The target was an ABM domain-containing protein from Comamonadaceae. Its site combined a helical stretch, an adjoining loop and nearby strands.

Target sequence: MRAVMVRYRVKPEMAAENERLVRAVYAELQAVKPAGLSYQTHKLADGVSFVHVAMYGDGVLESPLPGLTAFKAFTADIKARCDELPVTQELQPIGFFSSLS

Starting antibody Fv: VH: DVQLQESGPGLVKPSQSLSLTCSVTGYSIDNSYYWSWIRQFPGNKLEWMGYISANGKTSFNPSLKSRFSITRDTSKNQFFLKLNSVTTEDTATYYCTREKVLSSAFDFWGQGTSVTVSS VL: DIQLTQTTSSLSASLGDRVTISCRASQDIRGRVNWYQQKPDGTVKLLIYYTSGLHSGVPSRFTASGSGRDYSLAISNLEQEDIATYFCQQGKNEPSTFGGGTKLEIK

Co-folded model of the target and the binder:
């Protein structure tokens, strides 16, 4: 199992648009349900910083995200939306638990 | 495997336009990665020129903005550069690359093609 | 534009050595540094992303670190295939910019 974190900061006037684009990704994920992916996105208290965490199962060699229509739309102009460009960090998974319903 | 290969003329006269093709195999350019051009001048200096995204949006180095364009043909899985009004200062090795947009890193590079601008 | 300076333009070392290549930015780039290897034939490969992240397929003898304006790439147990020029690149601001390169030769 492997995990990555992506973080970035958008221009204040772009925060609502960024959130809309991210919500479209989640709508597509709910329809497609790609195997071996755990994915979550959070907006920080400043209203403009975003963190995405993705975890991939051992058999998942390539992320399914780049091929999603909504993910293409989300990334197409992300640099133009940002005050601080995205960074990706590889994470070492230590644990995972969820009982949300 | 993902492979990128540049093609085009190696010699262009001043004031003409430079056109290069990047042919991509092993991955569709109609995905969320950015498809970029980077050139290397004599003396090793690397310069990012610009990209085209999966949805056809572009961004260019301001130093090239009015002379430079990137287009694509997804049916051929190719993207292109055009640089107008070249001078000897545009003599360089030109690379096409794939950019991981969420880390701003160029994870696959073509072999590079040498272009000389000379009368 | 953010300028990256690689003060050492060339290095010589022996097989099995450890070398360190430095990169200094003109401003704080908040870890947004990537490293590339360019072989003598012109082939370029990504080695390191975001300060210290090892790109897939890159040997673990490549390591990197830094913060603020100062970053470095280290190569342990030098092998013949490590003969190359090494570039740092910043991804904090567009236009993305590169260091001038450090050529590594093996005696």

H: and L: mark the antibody's heavy and light chains, each numbered sequentially, while unprefixed residues belong to the target. All structures and outcomes were computed predictions of the interface, not measurements. Each step modified the parent, the best design up to that point.

## Step 1

According to the model, H:S32E, H:Y34G and H:A54F together likely diminished binding. In CDR-H1, H:Ser32 had nestled against Pro66, Phe71, Lys72 and Thr75, whereas glutamate touched only Pro66. Glycine lost H:Tyr34's hydrogen bonds to the helix backbone. These losses probably outweighed the phenylalanine's wider packing.

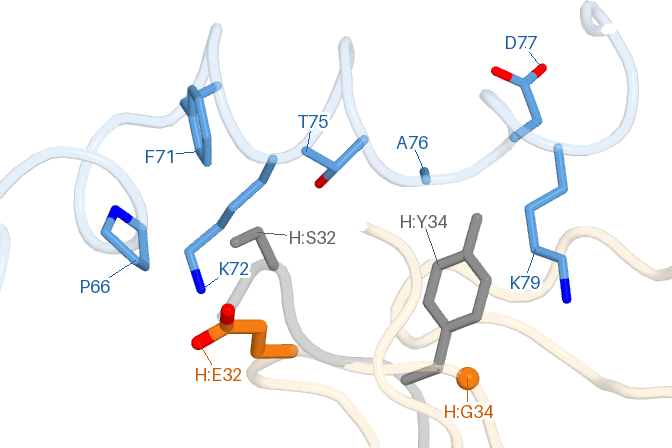
H:S32E and H:Y34G near Pro66, Thr75 and Lys79, with old side chains gray, new ones orange and target residues blue. Here and below, any dashes link polar atoms that lie close in one sampled model; the discussion ignores those that don't recur across predictions.

## Step 2

Under H:S53N, H:S104L and L:R32Y, predicted affinity went up, and this variant became the parent. H:Leu104 in CDR-H3 traded a hydrogen bond to Lys79 for packing against Leu85. L:Tyr32 also met Leu85, giving up arginine's salt bridge to Glu84 but removing a positive charge near Arg7. H:Asn53 still bonded to Ala76's backbone. Covering hydrophobic Leu85 plausibly helped, though no substitution was tested alone.

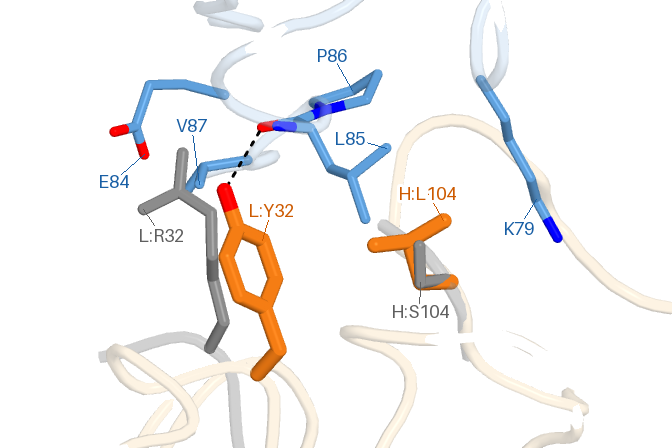
L:R32Y and H:S104L beside Lys79, Glu84 and Leu85.

## Step 3

The variant with H:N31F and L:Y49G showed reduced binding in the model. Phenylalanine extended H:Asn31's contact from Pro66 to Gly67, while glycine removed a framework tyrosine that had only grazed Thr88 to Glu90. These small contact changes did not explain the decline.

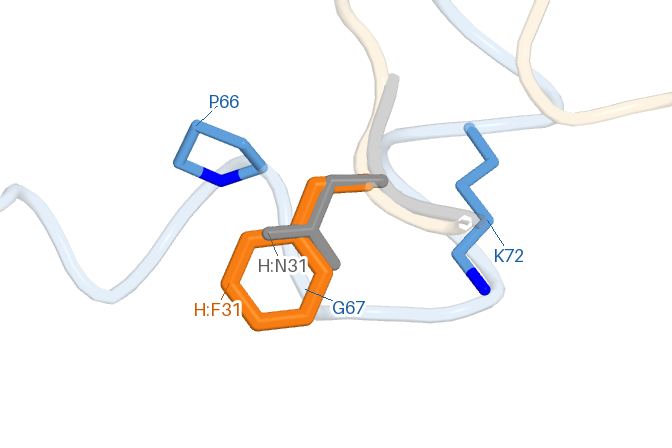
H:N31F beside Pro66 and Gly67.

## Step 4

Compared with the parent, H:S103V was predicted to bind better, and it was kept. Serine in CDR-H3 had scarcely reached Thr88, but valine rested against it. Threonine has a methyl group as well as a hydroxyl, which probably made a small nonpolar neighbour suitable.

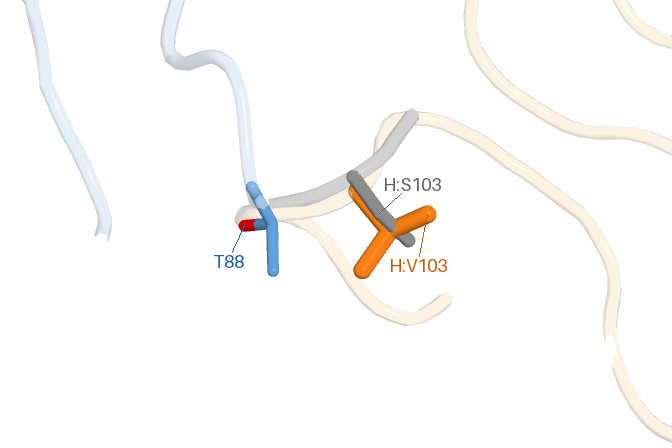
H:S103V beside Thr88.

## Step 5

With H:L102W and L:Y49K, the modelled antibody gripped the target less well. Tryptophan kept leucine's backbone hydrogen bond to Thr88 and added Val6, Phe74 and Thr75 to its contacts, while lysine paired with Glu90. However, H:Val103 lost Thr88 and H:Leu104 lost Lys79, suggesting that the bulky ring disturbed its neighbours.

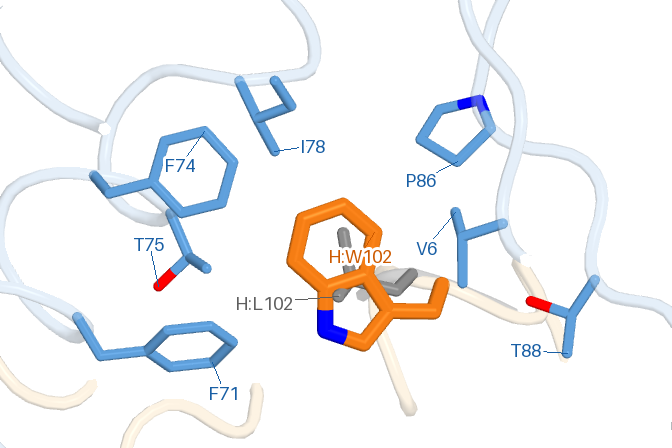
H:L102W among Val6, Phe71, Phe74 and Pro86.

## Step 6

Computed affinity after H:N55L and L:G91Y stood above the parent's, so both were carried forward. Leucine in CDR-H2 lay against Lys72 and Ala76 as asparagine had, but offered a nonpolar surface. In CDR-L3, tyrosine packed against Leu85, which glycine had hardly reached. Either could have helped by burying more hydrophobic surface.

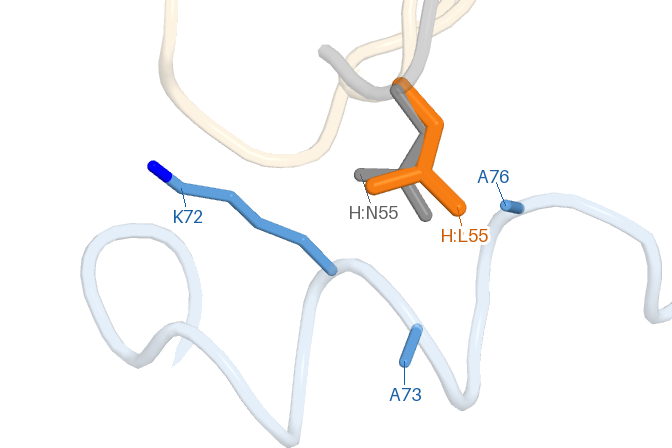
H:N55L beside Lys72 and Ala76.

## Step 7

From the model, H:E99L, H:L102I and L:E94V likely weakened binding severely. Both glutamates, in CDR-H3 and CDR-L3, had formed salt bridges with Lys79. Removing both partners of that charge was a plausible cause, but the variant could not be placed reliably, leaving its contacts and isoleucine's role unknown.

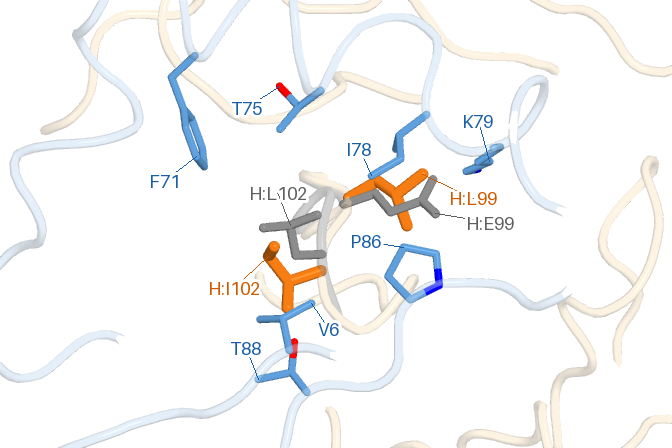
H:L102I and H:E99L, overlaid on the parent's pose, near Lys79, Pro86 and Thr88.

## Step 8

Under H:D30G, H:Y33S and H:L102V, predicted affinity held roughly steady, and the parent stayed. Glycine lost the salt bridge to Lys72 but kept the backbone bond, and serine lost Pro66. Valine retained Val6, Pro86 and the Thr88 bond, though not Thr75. L:Glu94's bridge to Lys79 also disappeared. New hydrogen bonds from H:Ser32 may have compensated.

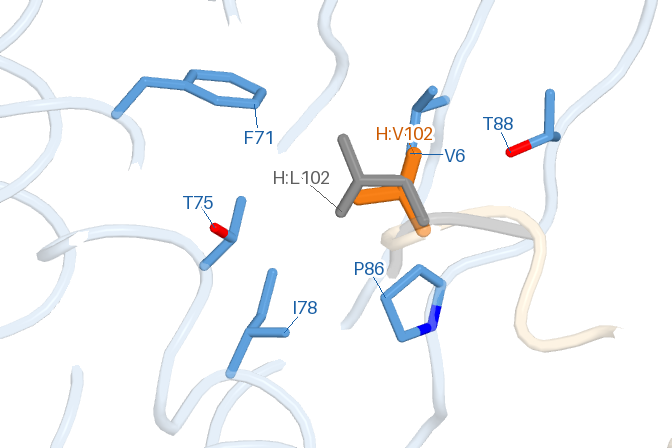
H:L102V among Val6, Pro86 and Thr88.

## Step 9

The variant carrying H:Y34L, H:L102D and H:L104K showed greatly reduced predicted binding. H:Leu34 lost tyrosine's contacts with Thr75 and Lys79, and H:Asp102 lost Val6 and Thr75. H:Lys104 left Leu85 and put a positive charge near Lys79, whose bridge to H:Glu99 broke. Charges probably suited these nonpolar positions poorly.

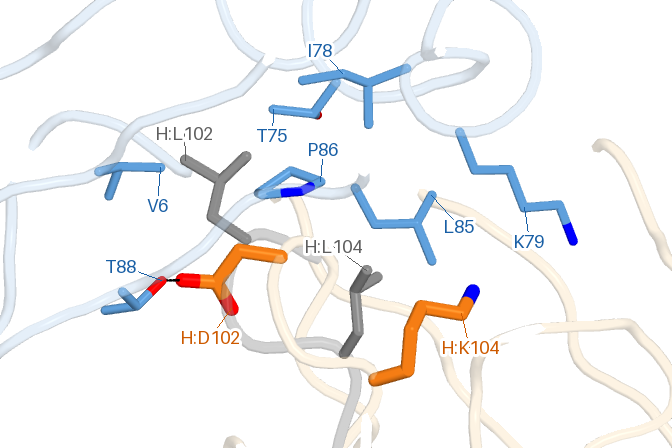
H:L102D and H:L104K near Val6, Lys79 and Leu85.

## Step 10

The model judged H:Y51F about equivalent to the parent, and it was not adopted. Tyrosine in CDR-H2 had only brushed Lys79, whereas phenylalanine packed against it. Apparently neither the hydroxyl nor the closer contact mattered much.

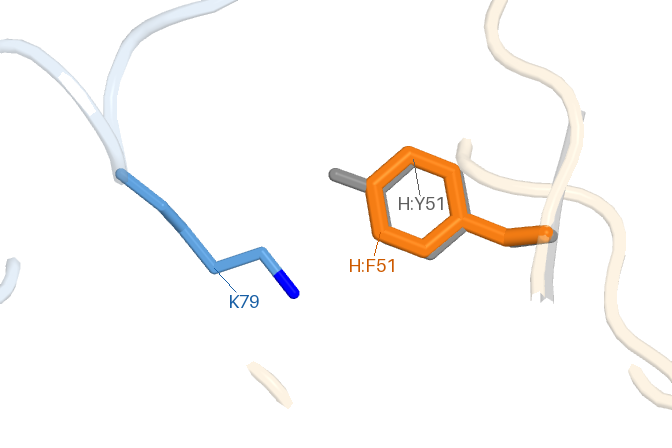
H:Y51F beside Lys79.

## Step 11

With H:Y34W and H:K57Q, the predicted grip was about the same, and neither was kept. Tryptophan exchanged tyrosine's hydrogen bond to Thr75 for packing against Ile78, while staying on Lys79. Glutamine gave up the CDR-H2 salt bridge to Asp77. Either both changes were minor or they offset each other.

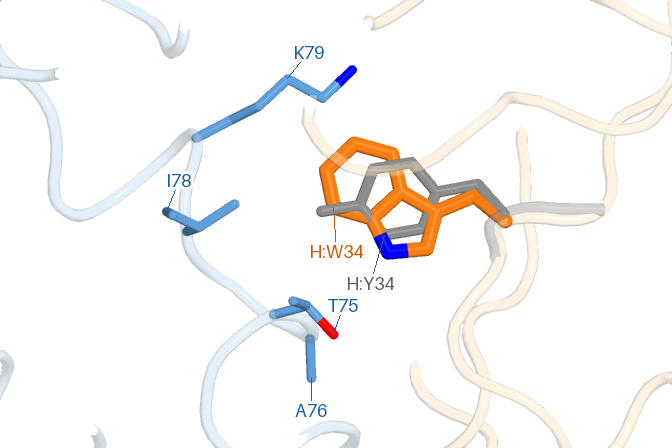
H:Y34W beside Thr75, Ile78 and Lys79.

## Step 12

Predicted affinity after H:Y27T, H:D30G and H:L102E fell below the parent's. H:Tyr27 had been peripheral, and glycine again lost the Lys72 salt bridge. Glutamate kept Val6 and the Thr88 bond but lost Thr75 and Pro86. Since H:D30G had been tolerated in step 8, charge at H:102 was the likelier cause.

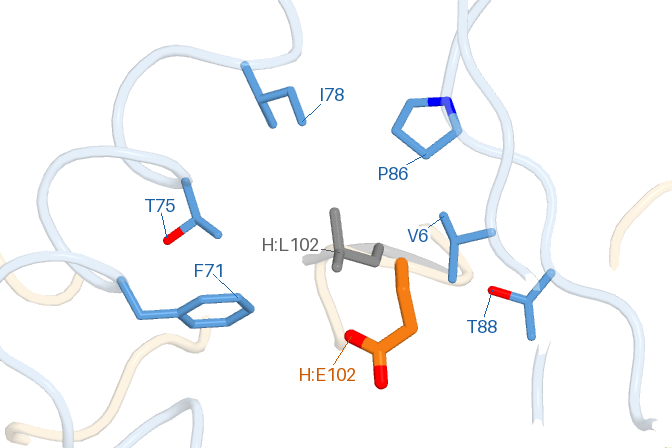
H:L102E among Val6, Thr75 and Pro86.

## Step 13

By the model's account, H:N31T likely had no appreciable effect on binding, so the parent remained. Threonine leaned on Pro66 just as asparagine had, suggesting that either small polar residue served.

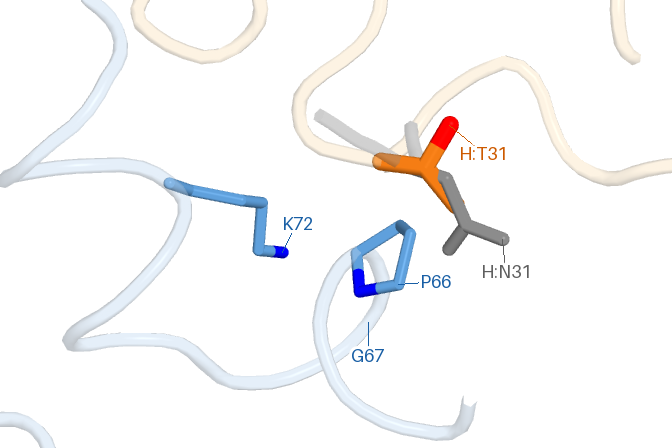
H:N31T beside Pro66 and Gly67.

## Step 14

Under H:Y34W alone, computed affinity held about steady, and the substitution was not retained. Packing against Ile78 again replaced the Thr75 hydrogen bond, apparently an even trade. This implied that H:K57Q had also mattered little in step 11.

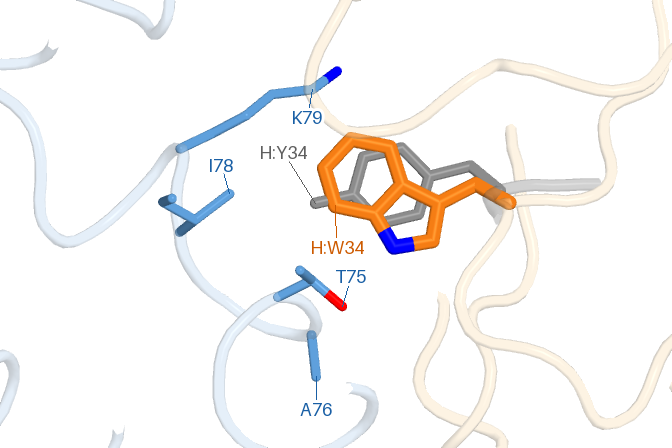
H:Y34W near Thr75, Ala76, Ile78 and Lys79.

## Step 15

The variant with H:K57H and H:V101I showed essentially unchanged predicted binding and was set aside. Histidine replaced the Asp77 salt bridge with a hydrogen bond, and isoleucine met Thr75 as valine had. L:Glu94 again lost its bridge to Lys79, suggesting that this pairing was dispensable while H:Glu99 remained.

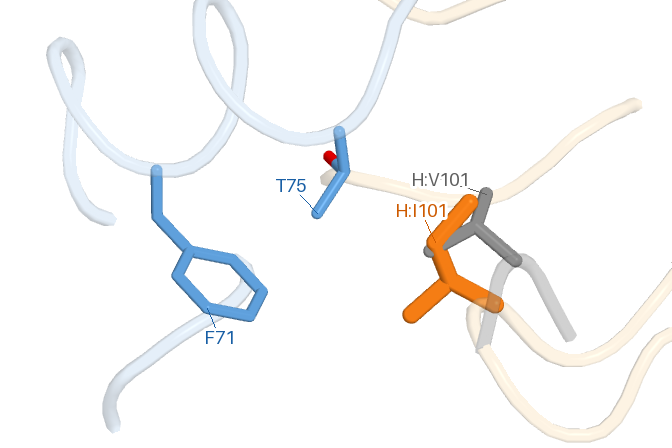
H:V101I beside Phe71 and Thr75.

## What the predictions favored

The best design came from step 6 and carried H:S53N, H:N55L, H:S103V, H:S104L, L:R32Y and L:G91Y. It was predicted to bind far better than the starting antibody, with a confidently modelled interface.

Final sequence: VH: DVQLQESGPGLVKPSQSLSLTCSVTGYSIDNSYYWSWIRQFPGNKLEWMGYINALGKTSFNPSLKSRFSITRDTSKNQFFLKLNSVTTEDTATYYCTREKVLVLAFDFWGQGTSVTVSS VL: DIQLTQTTSSLSASLGDRVTISCRASQDIRGYVNWYQQKPDGTVKLLIYYTSGLHSGVPSRFTASGSGRDYSLAISNLEQEDIATYFCQQYKNEPSTFGGGTKLEIK

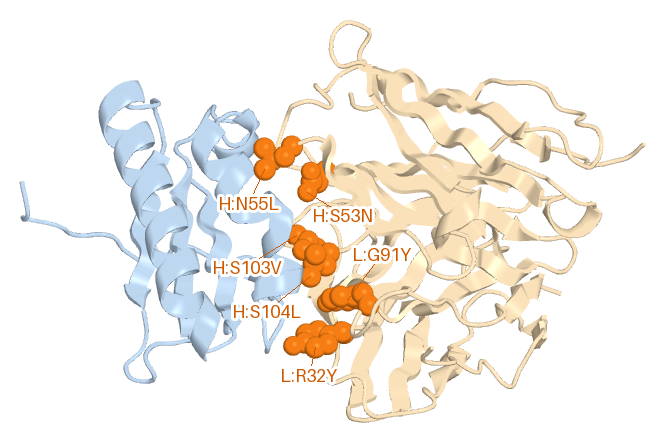
The final complex, with the target pale blue, the antibody pale orange and the changed side chains as orange spheres.

The predictions favored hydrophobic cover for Leu85, from H:Leu104, L:Tyr32 and L:Tyr91, and valine at H:103 against Thr88, the only gain isolated by a single substitution. Beside Val6 and Pro86, H:102 suited leucine or valine. Along the helix, the best design used serine at H:32, an aromatic ring at H:34 and leucine at H:55. Lys79 appeared to need an acidic partner, such as H:Glu99, while the salt bridges to Lys72 and Asp77 seemed optional.

The changes to avoid, all inferred from combined substitutions, were acidic or very bulky residues at H:102, positive charge at H:104, loss of the ring at H:34, and removal of both glutamates facing Lys79.